The target is the acyl carrier protein of a Gammaproteobacteria bacterium.

Target sequence: MSQQIEDYIVTHIAERRGIAEGEVDRQADMFENGYIDSLAVFNMILLLEERFGVRLTEQTLVDPSIYTVHGLAATIGRQIAGT

Starting antibody Fv, with heavy (HC) and light (LC) chains each numbered sequentially: VH: QVQLVQSGAEVKKPGSSVKVSCKASGGFSSRDIISWVRQAPGQGLEWMGWILLRWSLKNYAQKFQGRVIITADESSNTAYMELNSLKSEDTAVYYCAKNLYYYYDDDYYDITPALGIWGQGTMVTVSS VL: DIVLTQTPLSLPVSLGDQASISCRSSQSHPKGNGSSNLHWYLQKPGQSPKLLIYKVSNRASGVPDRFSGSGSGTDFTLKISRVEAEDLGVYFCSQEGKFPTITFGAGTKLELK

This is the structural model for those sequences.
């Protein structure tokens, strides 16, 4: 489940950046590595909420782990499992 | 076309609180980010915080952490900034401002923190 | 914390001059599009700030093409090719960091000689 979500996020980043999917470091900070602009992570989260049928909370969104592909995917996966 | 209309000027005593309103004439989208920025007389711009409406997600500048509360009421299309424990150095014009959306095509966009639409400002004077 | 240093703080001009305003950031994003998160605002006397340029070089809607932005790394420039009276006021750069906190430069006052 989390791997499927990671793959979705990686495809999105690769398309927008014009890079190969293998070039995306899933553990690296997405903002510091230029994968997303500033608030673009929240637009991606909106896409994930629609795609996977979840609604995140403020408490979840303030967790710094959402700034990596791996961490964001794990967060979404926990929401799916907890519903 | 969206206009942000703020509440009127206020005169406050030290130690009190102020709550400034910011109403969107065309309404807010749930994806909007509303920032609050202040400007002391003759000074530059100072960001205070923002609220992302969808999740009521807030981020405050460290300087204002614990004194500022940013909220929104979607039913009235109004955002609020409350600043507590006022001091004379809080005398400033307070602005609300809304982000831009950067569109790649008809249905795909990013949120940018560039402040594209600004309210008219609200003068808050703190004097003993 | 990002610190933005604007130079000059005051820029006297004659109408029709070219003007150039610098913004230097304490932080760089070498893996991203330089600093795609750097923006420029104009505040005319007695008015709210207005966005001129977003993401380094993109003109906001309604901004004349005499305004241009450029730069990368830590160094950014706003240019006005031919200053008009309506361009007078204070110019601010801004940049945001991760989970964005927003920083403004101190401002550059564009004024008549």
């Amino acid at each position: 489940m989390s791997q499927q979500i990671e793959d979705y996020i990686v495809t999105h980043i690769a398309e927008r950046r014009g890079i190969a999917e293998g070039e995306v470091d899933r553990q690296a900070d997405m903002f510091e590595n230029g994968y997303i602009d500033s608030l673009a992570v929240f637009n991606m989260i909106l896409l994930l909420e629609e795609r996977f049928g979840v609604r995140l909370t403020e408490q979840t969104l303030v967790d710094p782990s959402i700034y990596t592909v791996h961490g964001l995917a794990a967060t979404i996966g926990r929401q799916i499992a907890g519903t | 076309q969206v206009q942000l209309v703020q509440s009127g000027a206020e005169v406050k005593k030290p130690g009190s609180s102020v709550k400034v309103s910011c109403k969107a004439s065309g309404g807010f989208s749930s994806r909007d980010i509303i920032s609050w920025v202040r400007q002391a007389p003759g000074q530059g711009l100072e960001w205070m915080g923002w609220i992302l409406l969808r999740w009521s997600l807030k981020n405050y500048a460290q300087k204002f952490q614990g004194r500022v509360i940013i909220t929104a009421d979607e039913s009235s299309n109004t955002a609020y900034m409350e600043l507590n424990s006022l001091k004379s150095e809080d005398t400033a014009v307070y602005y609300c401002a809304k982000n831009l959306y950067y569109y790649y095509d008809d249905d795909y966009y990013d949120i940018t923190p560039a402040l594209g639409i600004w309210g008219q400002g609200t003068m808050v004077t703190v004097s003993s | 914390d990002i610190v933005l240093t604007q130079t000059p703080l005051s820029l006297p001009v004659s109408l029709g001059d070219q003007a150039s305003i610098s913004c230097r950031s304490s932080q760089s994003h070498p893996k991203g599009n330089g600093s795609s998160n750097l923006h420029w605002y104009l505040q005319k006397p007695g008015q709210s700030p207005k966005l001129l340029i977003y993401k380094v070089s993109n003109r906001a809607s309604g901004v004349p093409d005499r305004f241009s932005g450029s730069g990368s790394g830590t160094d950014f420039t706003l240019k006005i090719s031919r200053v008009e009276a309506e361009d007078l006021g204070v110019y601010f750069c801004s940049q945001e960091g991760k989970f964005p906190t927003i920083t403004f430069g101190a401002g550059t006052k564009l004024e008549l000689k």

All structures and effects on binding described here are computed rather than measured, and reflect how a structure prediction model judges the interface.

## Candidate 1: HC 52, 55 and 108

With methionine in place of both HC Leu52 and HC Trp55, and arginine in place of HC Tyr108, the design ranks far lower than the start. HC Met55 keeps most of the ring's hydrophobic partners but loses its hydrogen bond to target Glu49, while HC Met52 still meets target Phe42. HC Arg108 trades packing against target His12, Arg16 and Leu47 for a salt bridge to Glu15. Either missing ring could matter. The starting design remains the template, the best design so far and the basis for further swaps.

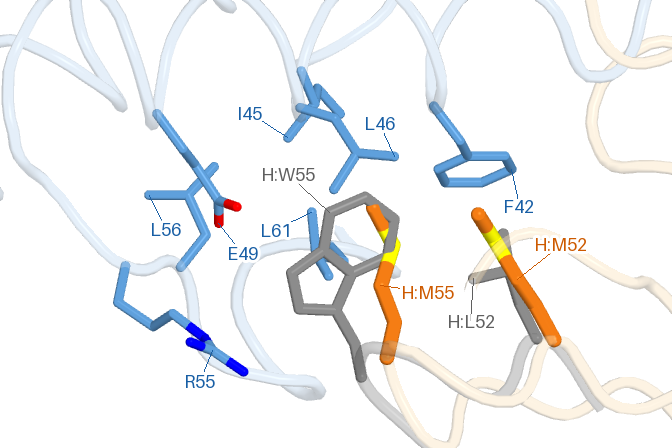
Methionine in place of HC Leu52 and Trp55 near target Phe42, Glu49 and Leu61, with old side chains gray, new ones orange and target residues blue. These views use one predicted model apiece and draw its polar contacts as dashes; the text counts only contacts that most of the models share.

## Candidate 2: HC 33 and 57, LC 99

Leucine in place of HC Ile33, aspartate in place of HC Leu57 and arginine in place of LC Phe99 are together computed to be unfavorable. HC 33 still touches target Leu39. HC Asp57, however, gives up target Phe42 and Leu61 and sits near the like charge of Glu58, while LC Arg99 keeps target Tyr67 but loses Phe42 and Val62. Charged groups probably suit this hydrophobic patch poorly.

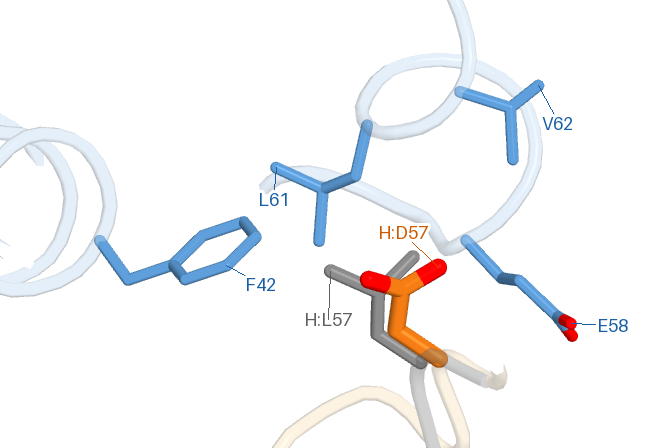
Aspartate in place of HC Leu57, with target Phe42, Glu58 and Leu61.

## Candidate 3: HC 57 and 108

Aspartate in place of both HC Leu57 and HC Tyr108 makes binding less likely, by the model. HC Asp57 again exchanges hydrophobic packing for proximity to target Glu58. HC Asp108 pairs with target Arg16, but loses the tyrosine's packing and lies near target Glu15. One new salt bridge apparently cannot offset these costs.

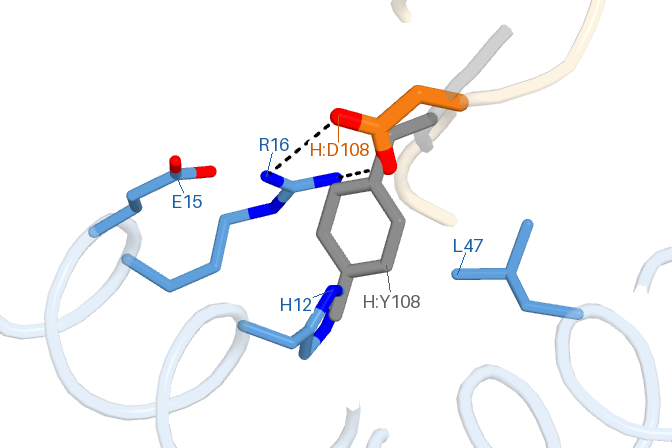
Aspartate in place of HC Tyr108 near target Glu15 and Arg16, with the old binder overlaid on the new pose.

## Candidate 4: HC 55, LC 97

Tyrosine in place of HC Trp55 and phenylalanine in place of LC Gly97 leave the ranking about level, so the template stands. HC Tyr55 preserves the hydrogen bond to target Glu49 and lies against Leu56 and Leu61, suggesting that a smaller aromatic donor can serve here. LC Phe97 finds no stable partner.

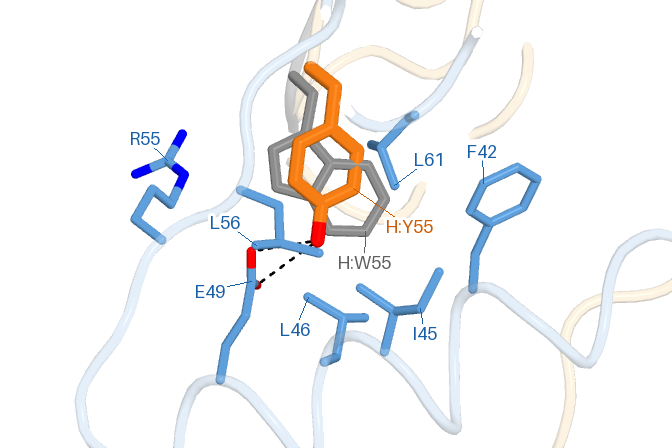
Tyrosine in place of HC Trp55, with target Glu49, Leu56 and Leu61.

## Candidate 5: HC 109 and 110

With glycine in place of HC Tyr109 and threonine in place of HC Asp110, the candidate ranks about the same and is not kept. The backbone hydrogen bond from HC 109 to target Asn43 disappears, but HC Arg31 now bonds to that residue. Threonine also removes a like charge near target Asp37. These changes may cancel out.

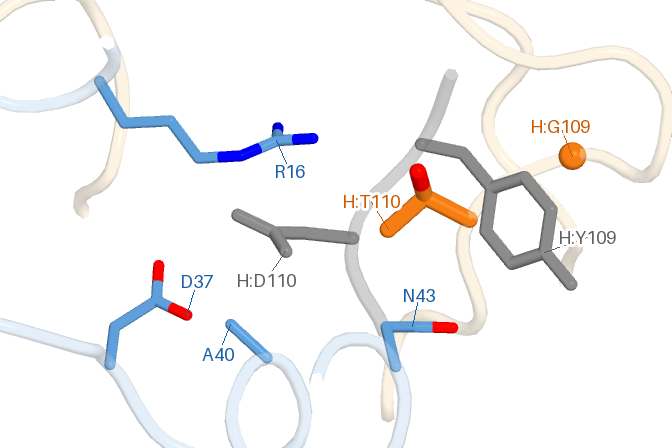
Glycine in place of HC Tyr109 and threonine in place of HC Asp110, with target Arg16, Asp37 and Asn43.

## Candidate 6: HC 110, LC 32

With glutamate in place of HC Asp110 and isoleucine in place of LC Gly32, the design ranks higher. Where the aspartate lay near target Asp37, the longer glutamate forms a salt bridge with target Arg16 and rests against Asn43. LC Ile32 reaches target Ile19 and Tyr35, whereas glycine only grazed Gly34. Charge pairing and added hydrophobic contact may both contribute, and both swaps enter the template.

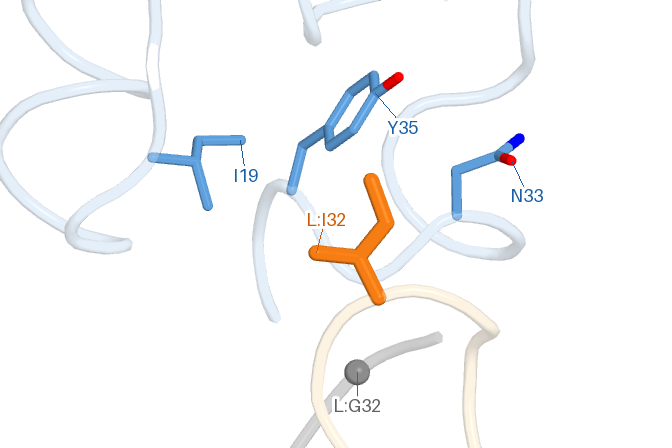
Isoleucine in place of LC Gly32 near target Ile19 and Tyr35, with the old binder overlaid on the new pose.

## Candidate 7: HC 108, LC 96

Phenylalanine in place of HC Tyr108, with aspartate in place of LC Glu96, is computed to be unfavorable. The pose shifts, and the ring leaves target Leu47 for Tyr8, Thr11, His12 and Glu15. The shorter LC Asp96 loses an already faint contact with target Phe31 and Ser38. Even conservative swaps can thus reposition the modelled complex.

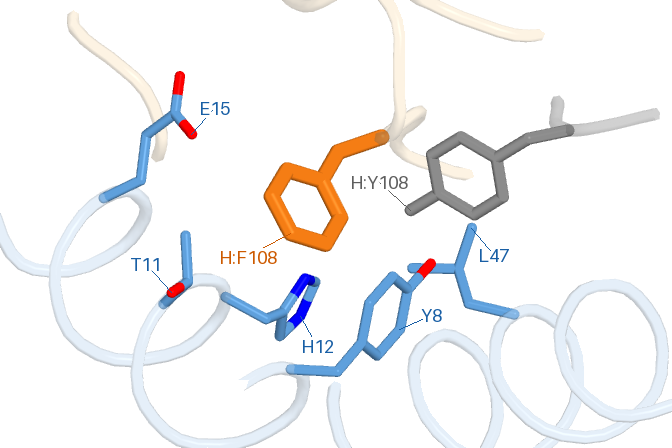
Phenylalanine in place of HC Tyr108 with target Tyr8, His12 and Leu47, the old binder overlaid on the new pose.

## Candidate 8: HC 111 and 112

Valine in place of HC Ile111 and lysine in place of HC Thr112 are computed to be roughly neutral and are not retained. Valine loses target Leu39 but keeps the hydrogen bond to target Asn43, which runs through the binder's backbone. HC 112 only brushes target Leu39 in either form, which may explain its tolerance of a charge.

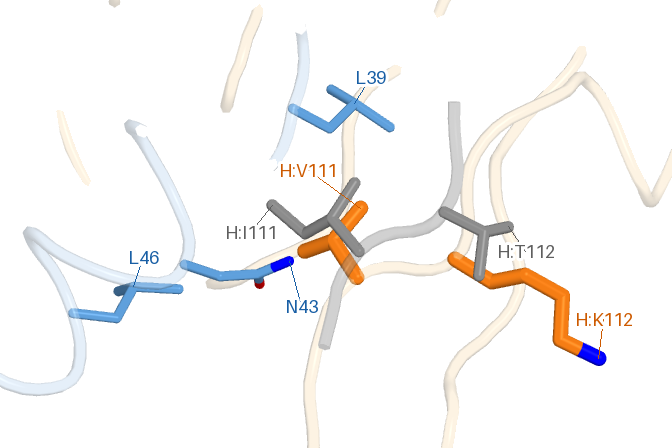
Valine in place of HC Ile111 and lysine in place of HC Thr112, with target Leu39 and Asn43.

## Candidate 9: LC 33 and 37

A candidate with tryptophan in place of LC Asn33 and histidine in place of LC Asn37 is less likely to bind, by the model. Histidine preserves the hydrogen bond to target Ser38 and adds packing. Tryptophan merely skims target Arg17, to which the asparagine was hydrogen bonded, so that lost bond is a plausible cost.

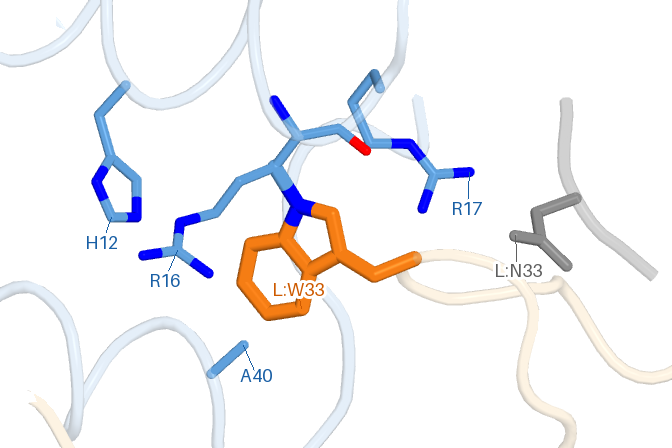
Tryptophan in place of LC Asn33 near target Arg16 and Arg17, with the old binder overlaid on the new pose.

## Candidate 10: HC 58, LC 31

Glycine in place of HC Lys58 and arginine in place of LC Lys31 lower the ranking. LC 31 exchanges packing against target Asn33 for glancing contact with Arg17 and Gly34, and HC Ile111 loses target Leu39. HC 58 hardly reaches target Glu58 before or after, so the contacts say little about its role.

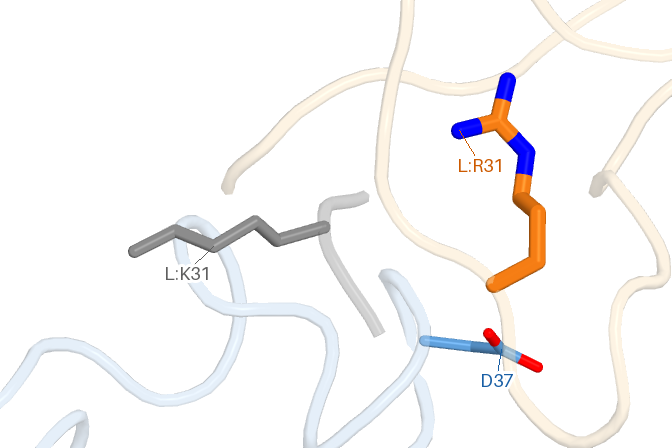
Arginine in place of LC Lys31 near target Asp37, with the old binder overlaid on the new pose.

## Candidate 11: HC 110, LC 100

Aspartate in place of HC Glu110 and glutamate in place of LC Pro100 make the design less likely to bind, by the model. Local contacts do not explain this: HC Asp110 still pairs with target Arg16, and LC Glu100 adds a hydrogen bond to the backbone of target Leu39. The cost may lie elsewhere, since LC Lys55 and Lys98 lose their salt bridges to target Asp37 and Asp29, respectively.

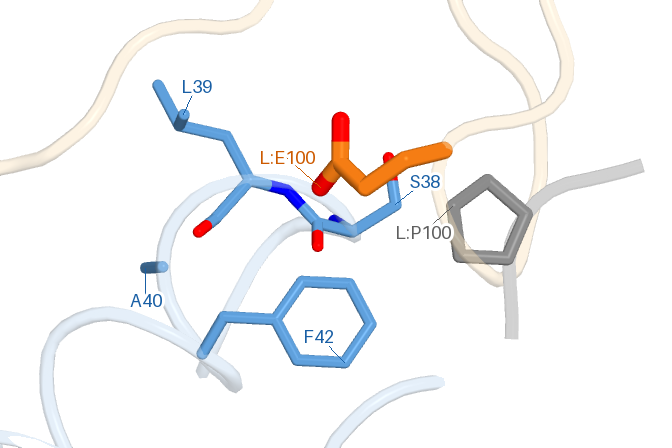
Glutamate in place of LC Pro100, with target Ser38, Leu39 and Phe42.

## Candidate 12: LC 30 and 32

Together, valine in place of LC Pro30 and serine in place of LC Ile32 are computed to be unfavorable. The proline lay against target Gly34, and the isoleucine against target Ile19 and Tyr35. Neither replacement holds a lasting contact, which suggests that nonpolar packing by this loop, CDR-L1, is useful.

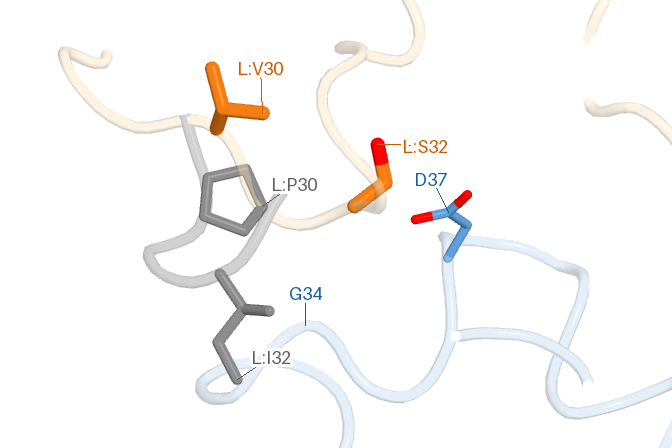
Valine in place of LC Pro30 and serine in place of LC Ile32 with target Gly34 and Asp37, the old binder overlaid on the new pose.

## Candidate 13: HC 52, LC 29 and 37

Phenylalanine in place of HC Leu52, arginine in place of LC His29 and aspartate in place of LC Asn37 make binding more likely, by the model. Unlike the unengaged histidine, LC Arg29 packs against target Phe31 and hydrogen bonds to the backbone of target Phe31 and Ile36. LC Asp37 keeps the bond to target Ser38 and adds one to its backbone, despite the nearby like charge of target Asp37. HC Phe52 stays on target Phe42. The new hydrogen bonds may explain the gain, though no swap is isolated. All three join the template.

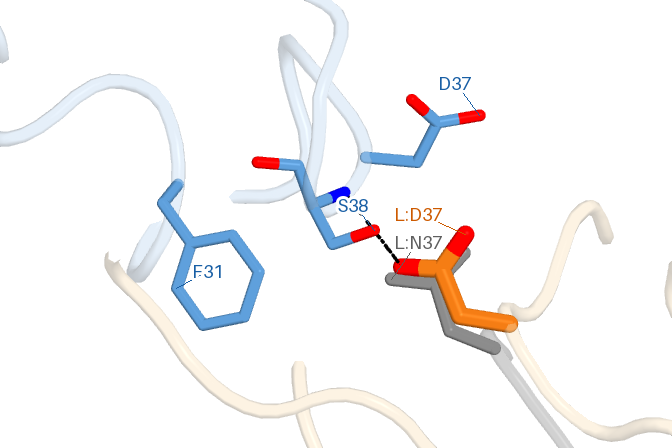
Aspartate in place of LC Asn37, with target Phe31, Asp37 and Ser38.

## Candidate 14: HC 52 and 113, LC 29

With glycine in place of HC Phe52, serine in place of HC Pro113 and aspartate in place of LC Arg29, the candidate ranks far lower. HC 52 and 113 nearly lose touch with target Phe42 and Leu39, respectively. LC Asp29, whose carboxylate cannot donate hydrogen bonds as arginine does, disengages. The pose shifts, probably because several supports go at once.

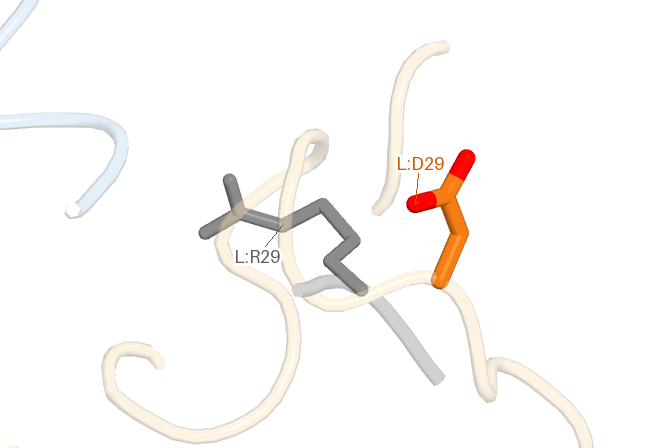
Aspartate in place of LC Arg29, with the old binder overlaid on the new pose and no target residue near enough to draw.

## Candidate 15: HC 55 and 104

Tyrosine in place of HC Trp55 and leucine in place of HC Tyr104 make little difference to the ranking, and the template is unchanged. HC Tyr55 again holds target Glu49, Leu56 and Leu61. Leucine cannot keep the hydrogen bond from HC 104 to target Arg16, which therefore seems dispensable in this combination.

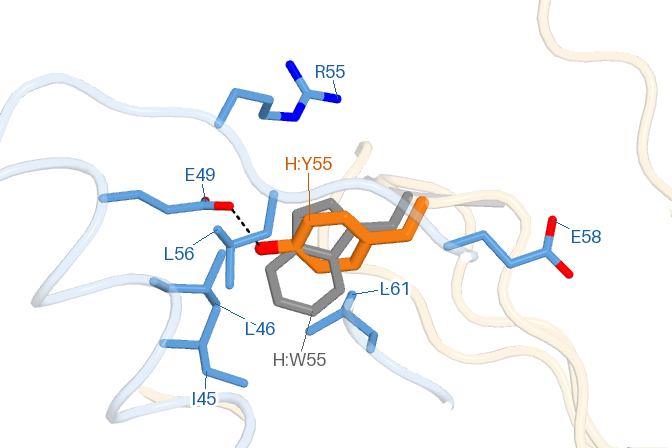
Tyrosine in place of HC Trp55, among target Glu49, Leu56, Glu58 and Leu61.

## Candidate 16: HC 52 and 104

Serine in place of HC Phe52, paired with phenylalanine in place of HC Tyr104, ranks lower. The serine no longer reaches target Phe42, while HC Phe104 lies against target Arg16 without a hydrogen bond. Since candidate 15 tolerates losing that bond, the missing hydrophobic contact at HC 52 is the likelier cause.

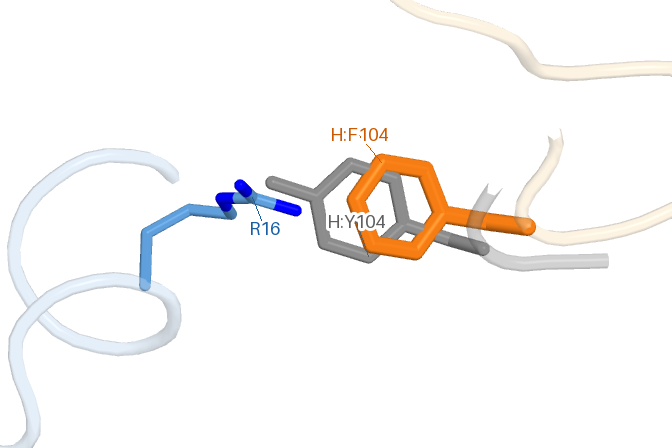
Phenylalanine in place of HC Tyr104, beside target Arg16.

## Candidate 17: LC 31 and 100

Tyrosine in place of both LC Lys31 and LC Pro100 is computed to be favorable, and both swaps are kept. The lysine had no stable partner in the template, whereas LC Tyr31 hydrogen bonds to target Arg17 and lies against Arg17, Ile36 and Asp37. Neighboring LC Ile32 gains backbone hydrogen bonds to target Arg17 and Gly34. LC Tyr100 retains target Ser38 and Leu39 but loses Phe42. The contacts point to a better seated CDR-L1, although the two swaps' effects cannot be separated.

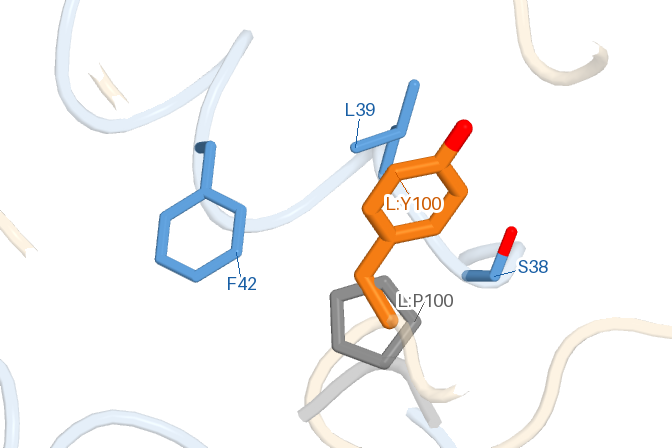
Tyrosine in place of LC Pro100, with target Ser38, Leu39 and Phe42.

## What the predictions favor

Candidate 17 is the best design overall, ranking far higher than the start with a confidently predicted interface. It carries HC Phe52 and Glu110, and LC Arg29, Tyr31, Ile32, Asp37 and Tyr100.

Final sequence: VH: QVQLVQSGAEVKKPGSSVKVSCKASGGFSSRDIISWVRQAPGQGLEWMGWIFLRWSLKNYAQKFQGRVIITADESSNTAYMELNSLKSEDTAVYYCAKNLYYYYDDDYYEITPALGIWGQGTMVTVSS VL: DIVLTQTPLSLPVSLGDQASISCRSSQSRPYINGSSDLHWYLQKPGQSPKLLIYKVSNRASGVPDRFSGSGSGTDFTLKISRVEAEDLGVYFCSQEGKFYTITFGAGTKLELK

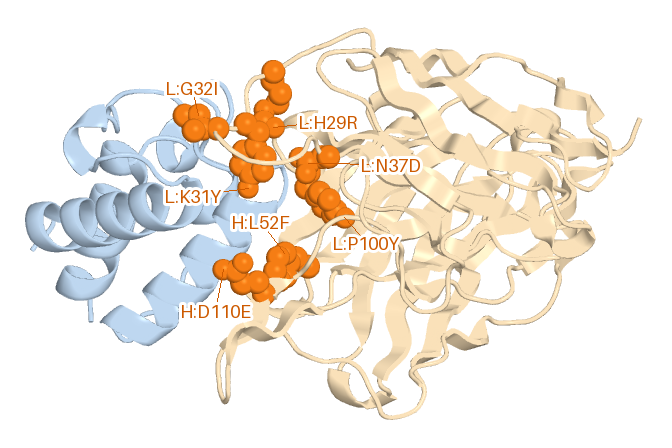
The whole final complex, with the target pale blue, the binder pale orange and side chains that differ from the start as orange spheres.

On the heavy chain, the predictions favor hydrophobic cover for target Leu39, Phe42, Leu46 and Leu61. This means phenylalanine or leucine at HC 52, leucine at HC 57, nonpolar residues at HC 111 and 113, and tryptophan or tyrosine at HC 55 to hydrogen bond with target Glu49. Tyrosine is best retained at HC 108, although every replacement there comes with other swaps.

On the light chain, they favor side chains that reach target Arg17 and the stretch from Phe31 to Ser38: arginine at LC 29, tyrosine at LC 31, isoleucine at LC 32, and small hydrogen-bonding residues at LC 33 and 37. Salt bridges complete the interface, joining HC Arg54 to target Glu49, HC Glu110 to target Arg16, LC Lys55 to target Asp37 and LC Lys98 to target Asp29.

Judging from combined swaps, the predictions argue against glycine or serine at HC 52, methionine at HC 55, acidic residues at HC 57, HC 108, LC 29 or LC 100, and changes that strip CDR-L1 of its packing.